The target was a bacterial tetratricopeptide repeat protein.

Target sequence: MALSLGADLEERFLAIAKRGRTAWLTGDIAEAEHHFLEGWGMIPEPKSAYDYGQMSSYGIAVFYRDTAQFEKAKEWAAMARNTYGEGEASTEYMDELAATIEFESGNLDAAFALFEPQYRKYGRRVFEGHKKEFIDFIKSRKKTG

Starting minibinder sequence: SSEEIFAAYKEFARLLMEAINNESFEAVLDVRAAIRDFVEENAPLGSDDLDFLNGFLLDGYAP

Predicted starting complex, target first:
């Protein structure tokens, strides 16, 4: 079971994350990056022992994916694999993240290969939370083989 | 209230982490559905609070 941050540290982490999100929404990508990385730095070592270490590494990968910084997105997705560990569900969750990064970077064969096993295993529920463009891509590849 | 919404946010984050740590992807999908339902029920929230929740919970964004 992952450790929680103490209440004071948790409050500070969430405040920094909110500033990062606000900067992102207003288009200041460099400021957003700074705040998100500062938040990561607040989490005690080993990061993998903490719930916010898992969440922060995942969220940073998503930030880099959604700002088209795909090399960094892949680096932080690897960090997220390290913080989440090697369990079956952890692996499935990380493969899902990796698939979205590959999709956004244009590596469509890799994206399909990473995501299709979860679609096969869990059905349509796996699409919850994903953008329509990605869902359409997966469904199209599945139909045409 | 803002306080209630923030508390719900932290609970969803805890449930998501618990699902993954218990090695149940089915539970992850259940949490994502619950988050979607919560957001839909509370859509008239202030834009900053709603954006924060959506960014953190629905898309897998970090806080």
């Amino acid at each position: 079971m992952a450790l929680s941050l103490g209440a004071d540290l948790e409050e500070r982490f969430l405040a920094i994350a909110k500033r990062g999100r606000t900067a992102w929404l207003t288009g200041d990508i460099a400021e957003a990056e700074h705040h998100f990385l500062e938040g990561w730095g607040m989490i005690p070592e080993p990061k993998s022992a903490y719930d916010y270490g898992q969440m922060s590494s995942y969220g940073i990968a998503v930030f880099y994916r959604d700002t088209a910084q795909f090399e960094k997105a892949k680096e932080w997705a690897a960090m997220a694999r390290n913080t989440y560990g090697e369990g079956e569900a952890s692996t499935e969750y990380m493969d899902e993240l990796a698939a979205t990064i590959e999709f956004e970077s244009g590596n469509l064969d890799a994206a399909f290969a990473l995501f299709e096993p979860q679609y096969r295993k869990y059905g349509r529920r796996v699409f919850e939370g994903h953008k329509k463009e990605f869902i359409d891509f997966i469904k199209s590849r599945k139909k045409t083989g | 209230s803002s306080e209630e919404i923030f508390a719900a946010y932290k609970e969803f984050a805890r449930l998501l982490m618990e699902a993954i740590n218990n090695e149940s992807f089915e539970a992850v999908l259940d949490v994502r559905a619950a988050i979607r339902d919560f957001v839909e029920e509370n859509a008239p929230l202030g834009s900053d609070d709603l954006d924060f929740l959506n960014g953190f919970l629905l898309d897998g964004y970090a806080p």

Everything said here about binding was inferred from computed structures, and nothing was measured.

## Step 1: Position 29

Mutating the binder's Leu29 to Phe was predicted to be helpful, and this design became the running best. In the second helix, leucine had rested against the target's Tyr122, Arg125 and Val126. Phenylalanine kept those neighbours, though not the backbone hydrogen bond to Arg125, and its broader ring probably filled the patch better. Elsewhere, binder Asn21 gained a hydrogen bond to target Gln54, while binder Glu23 lost its hydrogen bonds to the target backbone.

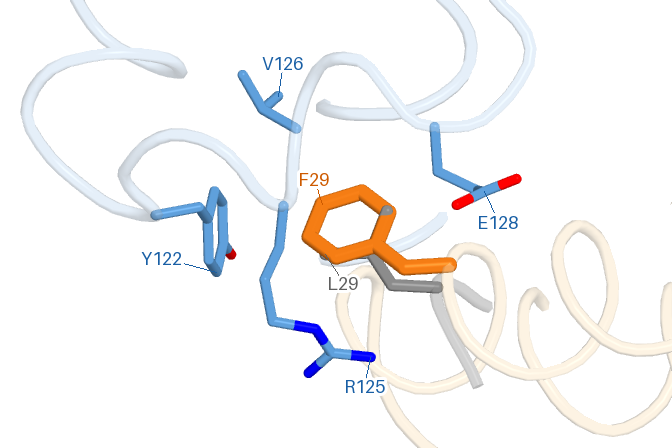
Leu29 to Phe, with the old side chain gray, the new one orange, and target Tyr122, Arg125, Val126 and Glu128 blue. Each close-up shows one of several predicted models, with close polar atoms joined by dashes; some don't hold up in repeat predictions, and the text doesn't count them.

## Step 2: Position 33

Ala33 to Ser left the ranking about where it was, and was not kept. This alanine in the binder's second helix lay against target Glu128, which serine only grazed. The added hydroxyl found no hydrogen-bond partner on the target, so it apparently had little to offer.

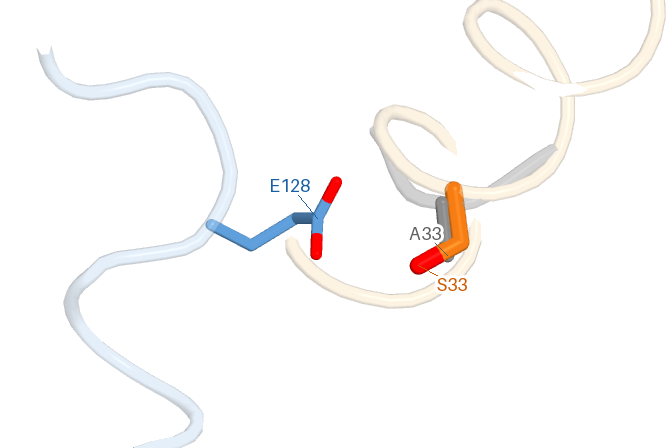
Ala33 to Ser beside target Glu128.

## Step 3: Positions 17, 22 and 25

Met17 to Tyr, Asn22 to Ser and Phe25 to Ile together ranked lower than the running best. In the binder's first helix, Tyr17 reached target Ala2 but gave up methionine's contacts with Met55 and Tyr84, while position 22 stayed marginal. In the second helix, Ile25 gained target Ala89 but fell short of Glu96 and Gln118. Either loss could have mattered, and the combination did not separate them.

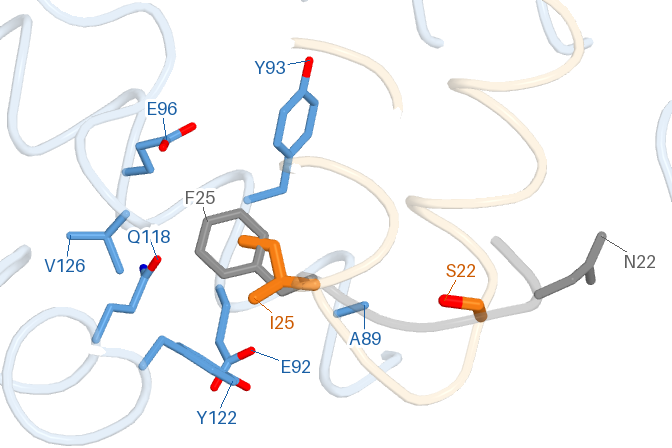
Phe25 to Ile and Asn22 to Ser, with target Ala89, Glu92, Tyr93, Glu96, Gln118 and Tyr122.

## Step 4: Position 61

The mutation Tyr61 to Phe was predicted to be harmless, with no gain to carry forward. In the binder's terminal loop, tyrosine had leaned on target Gly129, whereas phenylalanine merely brushed Met55. Neither ring was well enclosed, which may explain why removing the hydroxyl mattered so little.

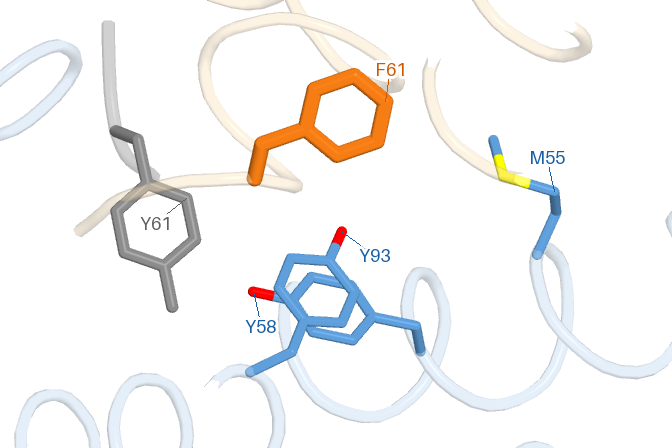
Tyr61 to Phe, with the old binder laid onto the new pose near target Met55, Tyr58 and Tyr93.

## Step 5: Positions 20, 25 and 29

With Ile20 to Thr, Phe25 to Asn and Phe29 to Asp, the design ranked far lower. The original side chains had covered a tyrosine-rich stretch of the target, including Tyr84, Tyr93 and Tyr122. The variant could not be placed reliably, so its contacts were unknown. Smaller, polar replacements probably removed much of the nonpolar surface that held the binder there.

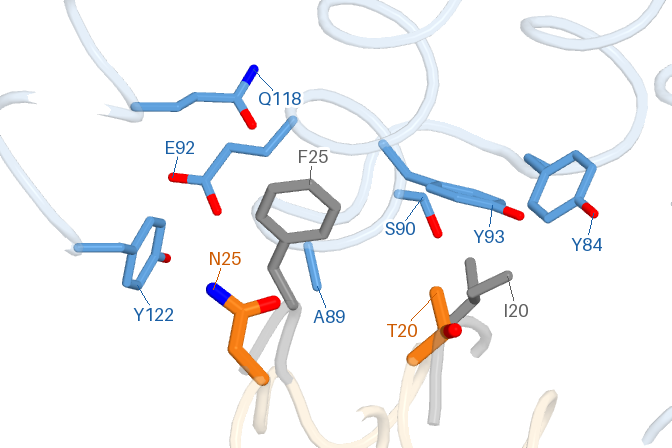
Phe25 to Asn and Ile20 to Thr, with target Tyr84, Ser90, Glu92, Tyr93 and Tyr122.

## Step 6: Position 26

Changing Glu26 to Gln made no real difference to the ranking, and the running best stood. Both side chains reached from the binder's second helix to lie against target Tyr122. They are similar in shape, and this contact seemed not to need a negative charge.

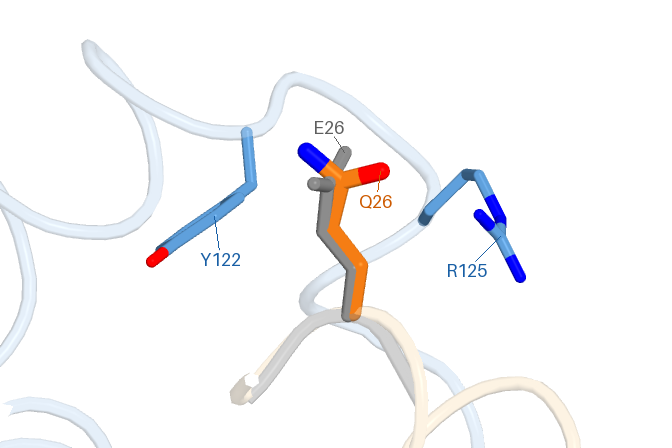
Glu26 to Gln beside target Tyr122 and Arg125.

## Step 7: Position 55

Gly55 to Met ranked about level with the running best and was set aside. Glycine, in the binder's third helix, had hardly reached target Arg21, while methionine settled against both Arg21 and Phe36. The extra contact brought no predicted benefit, perhaps because ordering a flexible side chain has its own cost.

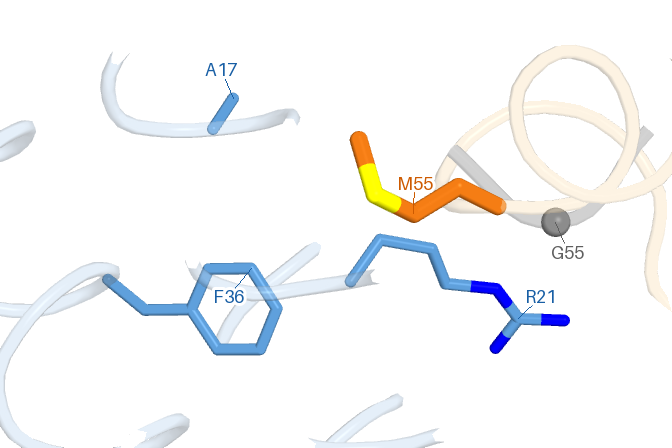
Gly55 to Met near target Ala17, Arg21 and Phe36.

## Step 8: Position 25

Phe25 to Tyr was predicted to be harmless, but did not displace the running best. As the pose shifted, this second-helix ring kept its contacts with target Glu92, Tyr93, Glu96, Gln118 and Tyr122. It added Ala89, Val126 and a hydrogen bond to Glu96. That bond may only have repaid the cost of taking water away from the polar groups.

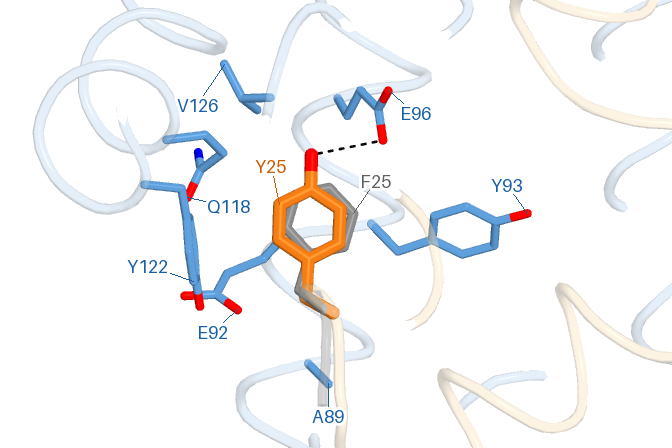
Phe25 to Tyr among target Ala89, Glu92, Tyr93, Glu96, Gln118, Tyr122 and Val126.

## Step 9: Positions 20, 29 and 59

The combination of Ile20 to Glu, Phe29 to Arg and Asp59 to Glu was predicted to be very harmful. No dependable arrangement of the complex emerged. Charges had replaced nonpolar binder side chains that lay against target tyrosines, a likely source of trouble. However, Asp59 in the binder's third helix had formed a salt bridge with target Arg21, and lengthening it could also have contributed.

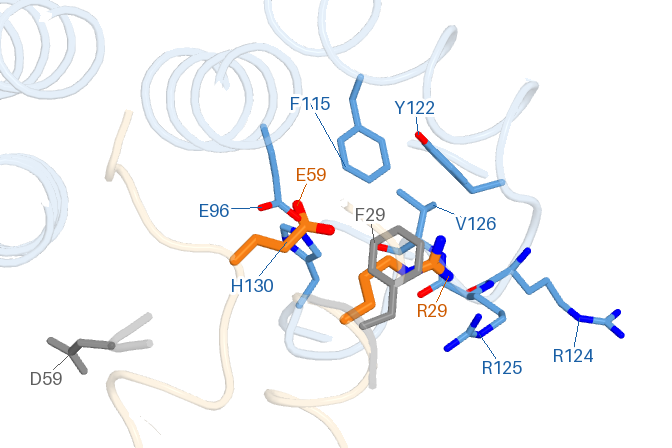
Phe29 to Arg and Asp59 to Glu, with the variant laid onto the earlier pose near target Glu96, Tyr122, Arg125 and Val126.

## Step 10: Position 62

After Ala62 to Gly, the ranking was essentially unchanged, so alanine stayed. Neither residue in the binder's terminal loop made a lasting contact with the target, and removing the methyl group presumably cost the interface little.

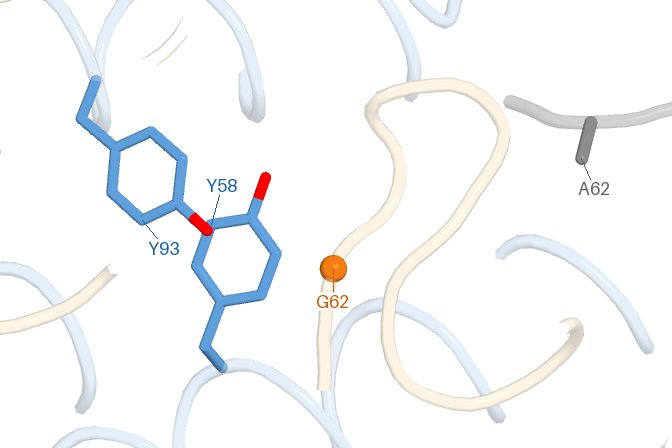
Ala62 to Gly, with the old binder laid onto the new pose near target Tyr58 and Tyr93.

## Step 11: Position 9

Tyr9 to Val came out neutral and was not adopted. The tyrosine in the binder's first helix had rested on target Leu14, which the shorter valine scarcely reached. In this design, that contact appeared dispensable.

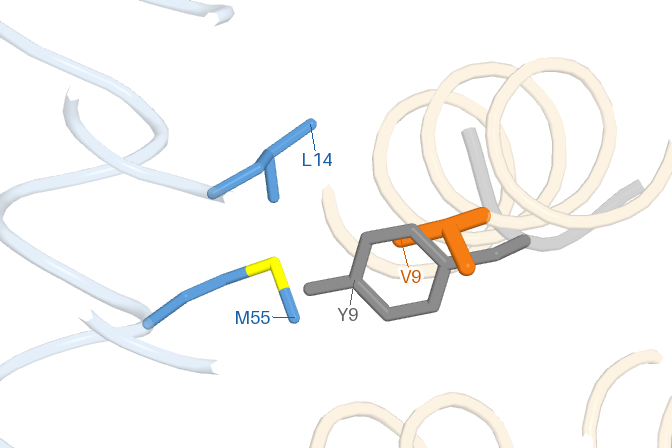
Tyr9 to Val beside target Leu14 and Met55.

## Step 12: Position 32

Mutating Arg32 to Lys lowered the ranking. From the binder's second helix, arginine had made a salt bridge with target Glu96 and a hydrogen bond to the backbone of Glu128. Lysine preserved the salt bridge and still touched Glu128, but lost the hydrogen bond. Arginine's branched tip can engage several partners at once, which may explain the preference, although binder Asn21 also lost its bond to target Gln54.

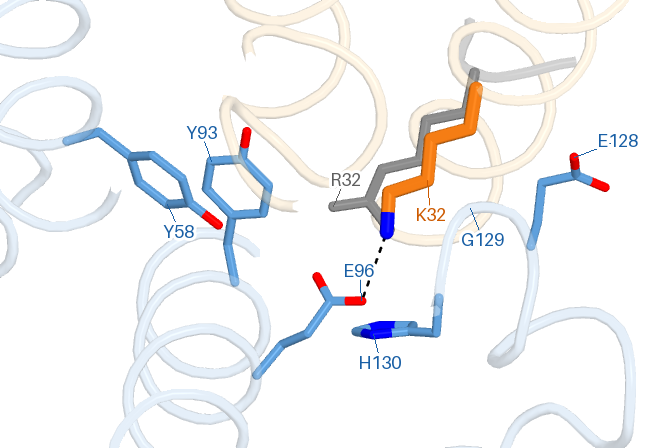
Arg32 to Lys, with target Tyr58, Tyr93, Glu96 and Glu128.

## Step 13: Positions 13, 17 and 61

With Ala13 to Lys, Met17 to Trp and Tyr61 to Phe, the design ranked far higher and became the running best. In the binder's first helix, Lys13 kept alanine's contact with target Met55, and added Tyr52 and a salt bridge to Asp51. Trp17 left target Met55 and Tyr84, reached Met1 and Ala2, and hydrogen-bonded to Gln54.

The pose shifted, and binder position 61 moved from target Gly129 into a largely nonpolar pocket of Ala17, Trp24, Phe36, Gly59 and Ile60, a natural setting for phenylalanine. Since Tyr61 to Phe alone had been neutral, the gain seemed to need at least one of the first-helix mutations, perhaps acting together with it.

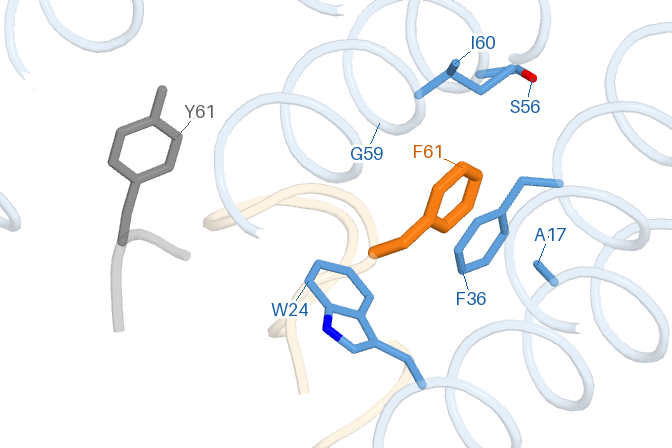
Tyr61 to Phe, with the old binder laid onto the new pose among target Ala17, Trp24, Phe36, Gly59 and Ile60.

## Step 14: Position 16

Leu16 to Phe ranked lower than the new running best. Leucine in the binder's first helix had only skimmed target Tyr93, while phenylalanine pressed against both Tyr84 and Tyr93. The pose moved, binder Trp17 changed partners, and binder Ile20 lost target Tyr84. The larger ring may have won its contacts by displacing well-seated neighbours.

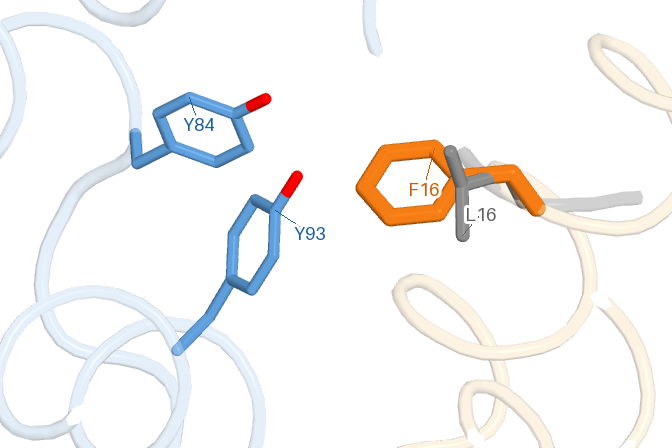
Leu16 to Phe beside target Tyr84 and Tyr93.

## Step 15: Positions 26, 52 and 61

Together, Glu26 to Trp, Phe52 to Met and Phe61 to Lys sent the ranking far lower. Binder Trp26 added contact with target Arg125, but Met52 in the third helix lost target Ala17 and Arg21. Binder Lys61 left the nonpolar pocket and hovered near target Gly129 and Lys131. A charged side chain suits that pocket poorly, making this a plausible cause, though it was not tested alone.

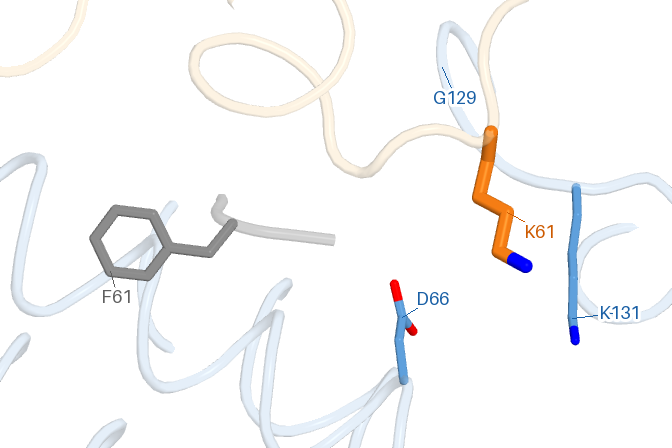
Phe61 to Lys, with the old binder laid onto the new pose near target Asp66, Gly129 and Lys131.

## Step 16: Position 52

The binder mutation Phe52 to Tyr was predicted to be harmful. From the third helix, phenylalanine had lain along target Leu14, Ala17, Lys18 and Arg21, but tyrosine retained only Lys18. Binder Tyr9 also lost its hold on the target's Leu14 and Tyr52. The hydroxyl probably fitted badly on a surface made of nonpolar residues and the carbon stems of charged ones.

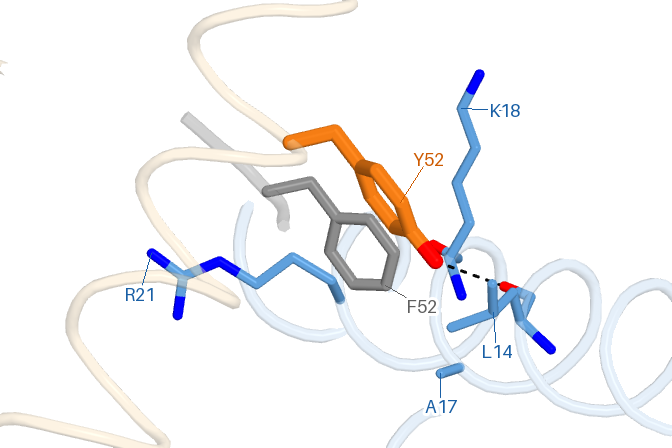
Phe52 to Tyr against target Leu14, Ala17, Lys18 and Arg21.

## Step 17: Positions 25, 30 and 57

A design carrying Phe25 to Trp, Asp30 to Asn and Leu57 to Tyr ranked far lower. In the binder's second helix, Trp25 hydrogen-bonded to target Glu92 but lost Glu96 and Gln118, and Asn30 made only a hydrogen bond where aspartate had formed a salt bridge with target Arg125. In the third helix, Tyr57 gave up leucine's contact with target Met55. The pose shifted too, and added bulk, lost charge or both could have been responsible.

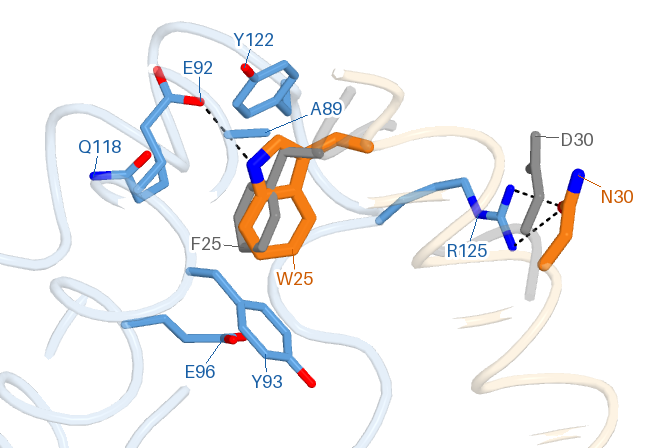
Phe25 to Trp and Asp30 to Asn, with target Glu92, Tyr93, Glu96, Gln118, Tyr122 and Arg125.

## Step 18: Positions 29, 53 and 63

Phe29 to Val, Leu53 to Pro and Pro63 to Lys were jointly predicted to be very harmful. In an altered pose, binder Val29 no longer reached target Tyr122. Binder Pro53 lost target Leu14, and the terminal Lys63 lost proline's contacts with target Arg21, Trp24 and Leu25. Proline at 53 may also have distorted the third helix, but no single mutation could be blamed.

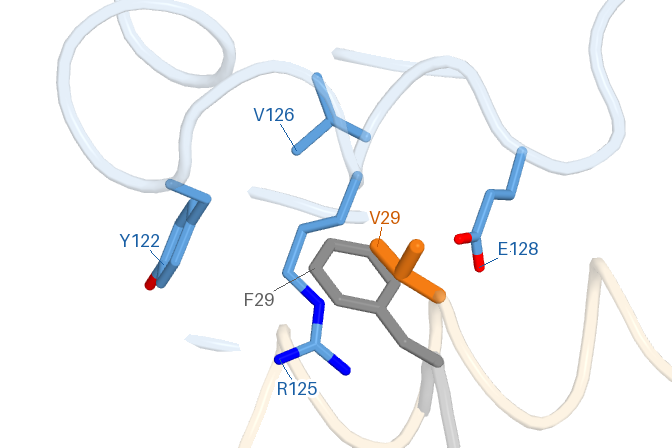
Phe29 to Val beside target Tyr122, Arg125, Val126 and Glu128.

## What the predictions favored

The overall best came from step 13 and ranked far higher than the start. It carried Ala13 to Lys, Met17 to Trp, Leu29 to Phe and Tyr61 to Phe, and its interface was predicted with confidence.

Final sequence: SSEEIFAAYKEFKRLLWEAINNESFEAVFDVRAAIRDFVEENAPLGSDDLDFLNGFLLDGFAP

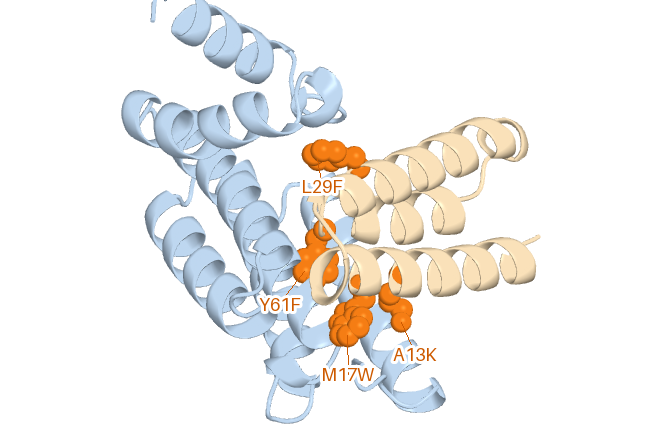
The whole final complex, with the target pale blue, the binder pale orange, and side chains that differ from the start as orange spheres.

The predictions favored nonpolar side chains on two regions of the target. Binder Ile20, Phe25 and Phe29 covered the tyrosine-rich region, where position 29 preferred Phe to Leu and position 25 accepted Phe or Tyr. Binder Phe52, Leu53, Phe56, Phe61 and Pro63 covered the region around target Leu14, Ala17 and Trp24, where position 52 preferred Phe to Tyr.

Among polar contacts, the predictions favored Arg over Lys at binder position 32, facing target Glu96. The best design also paired binder Asp30 with target Arg125, and binder Asp48 and Asp49 with target Lys18. Binder Lys13 and Trp17, facing target Asp51 and Gln54, were favored as a set with Phe61.

The predictions argued against Phe at binder position 16, and against combinations that put polar or charged residues at 20 and 29, lysine at 61 or proline at 53. They also disfavored enlarging 25 and 57 while removing the charge at 30. Added contact alone was not enough: the favored side chains suited their patch of the target while leaving the main nonpolar anchors in place.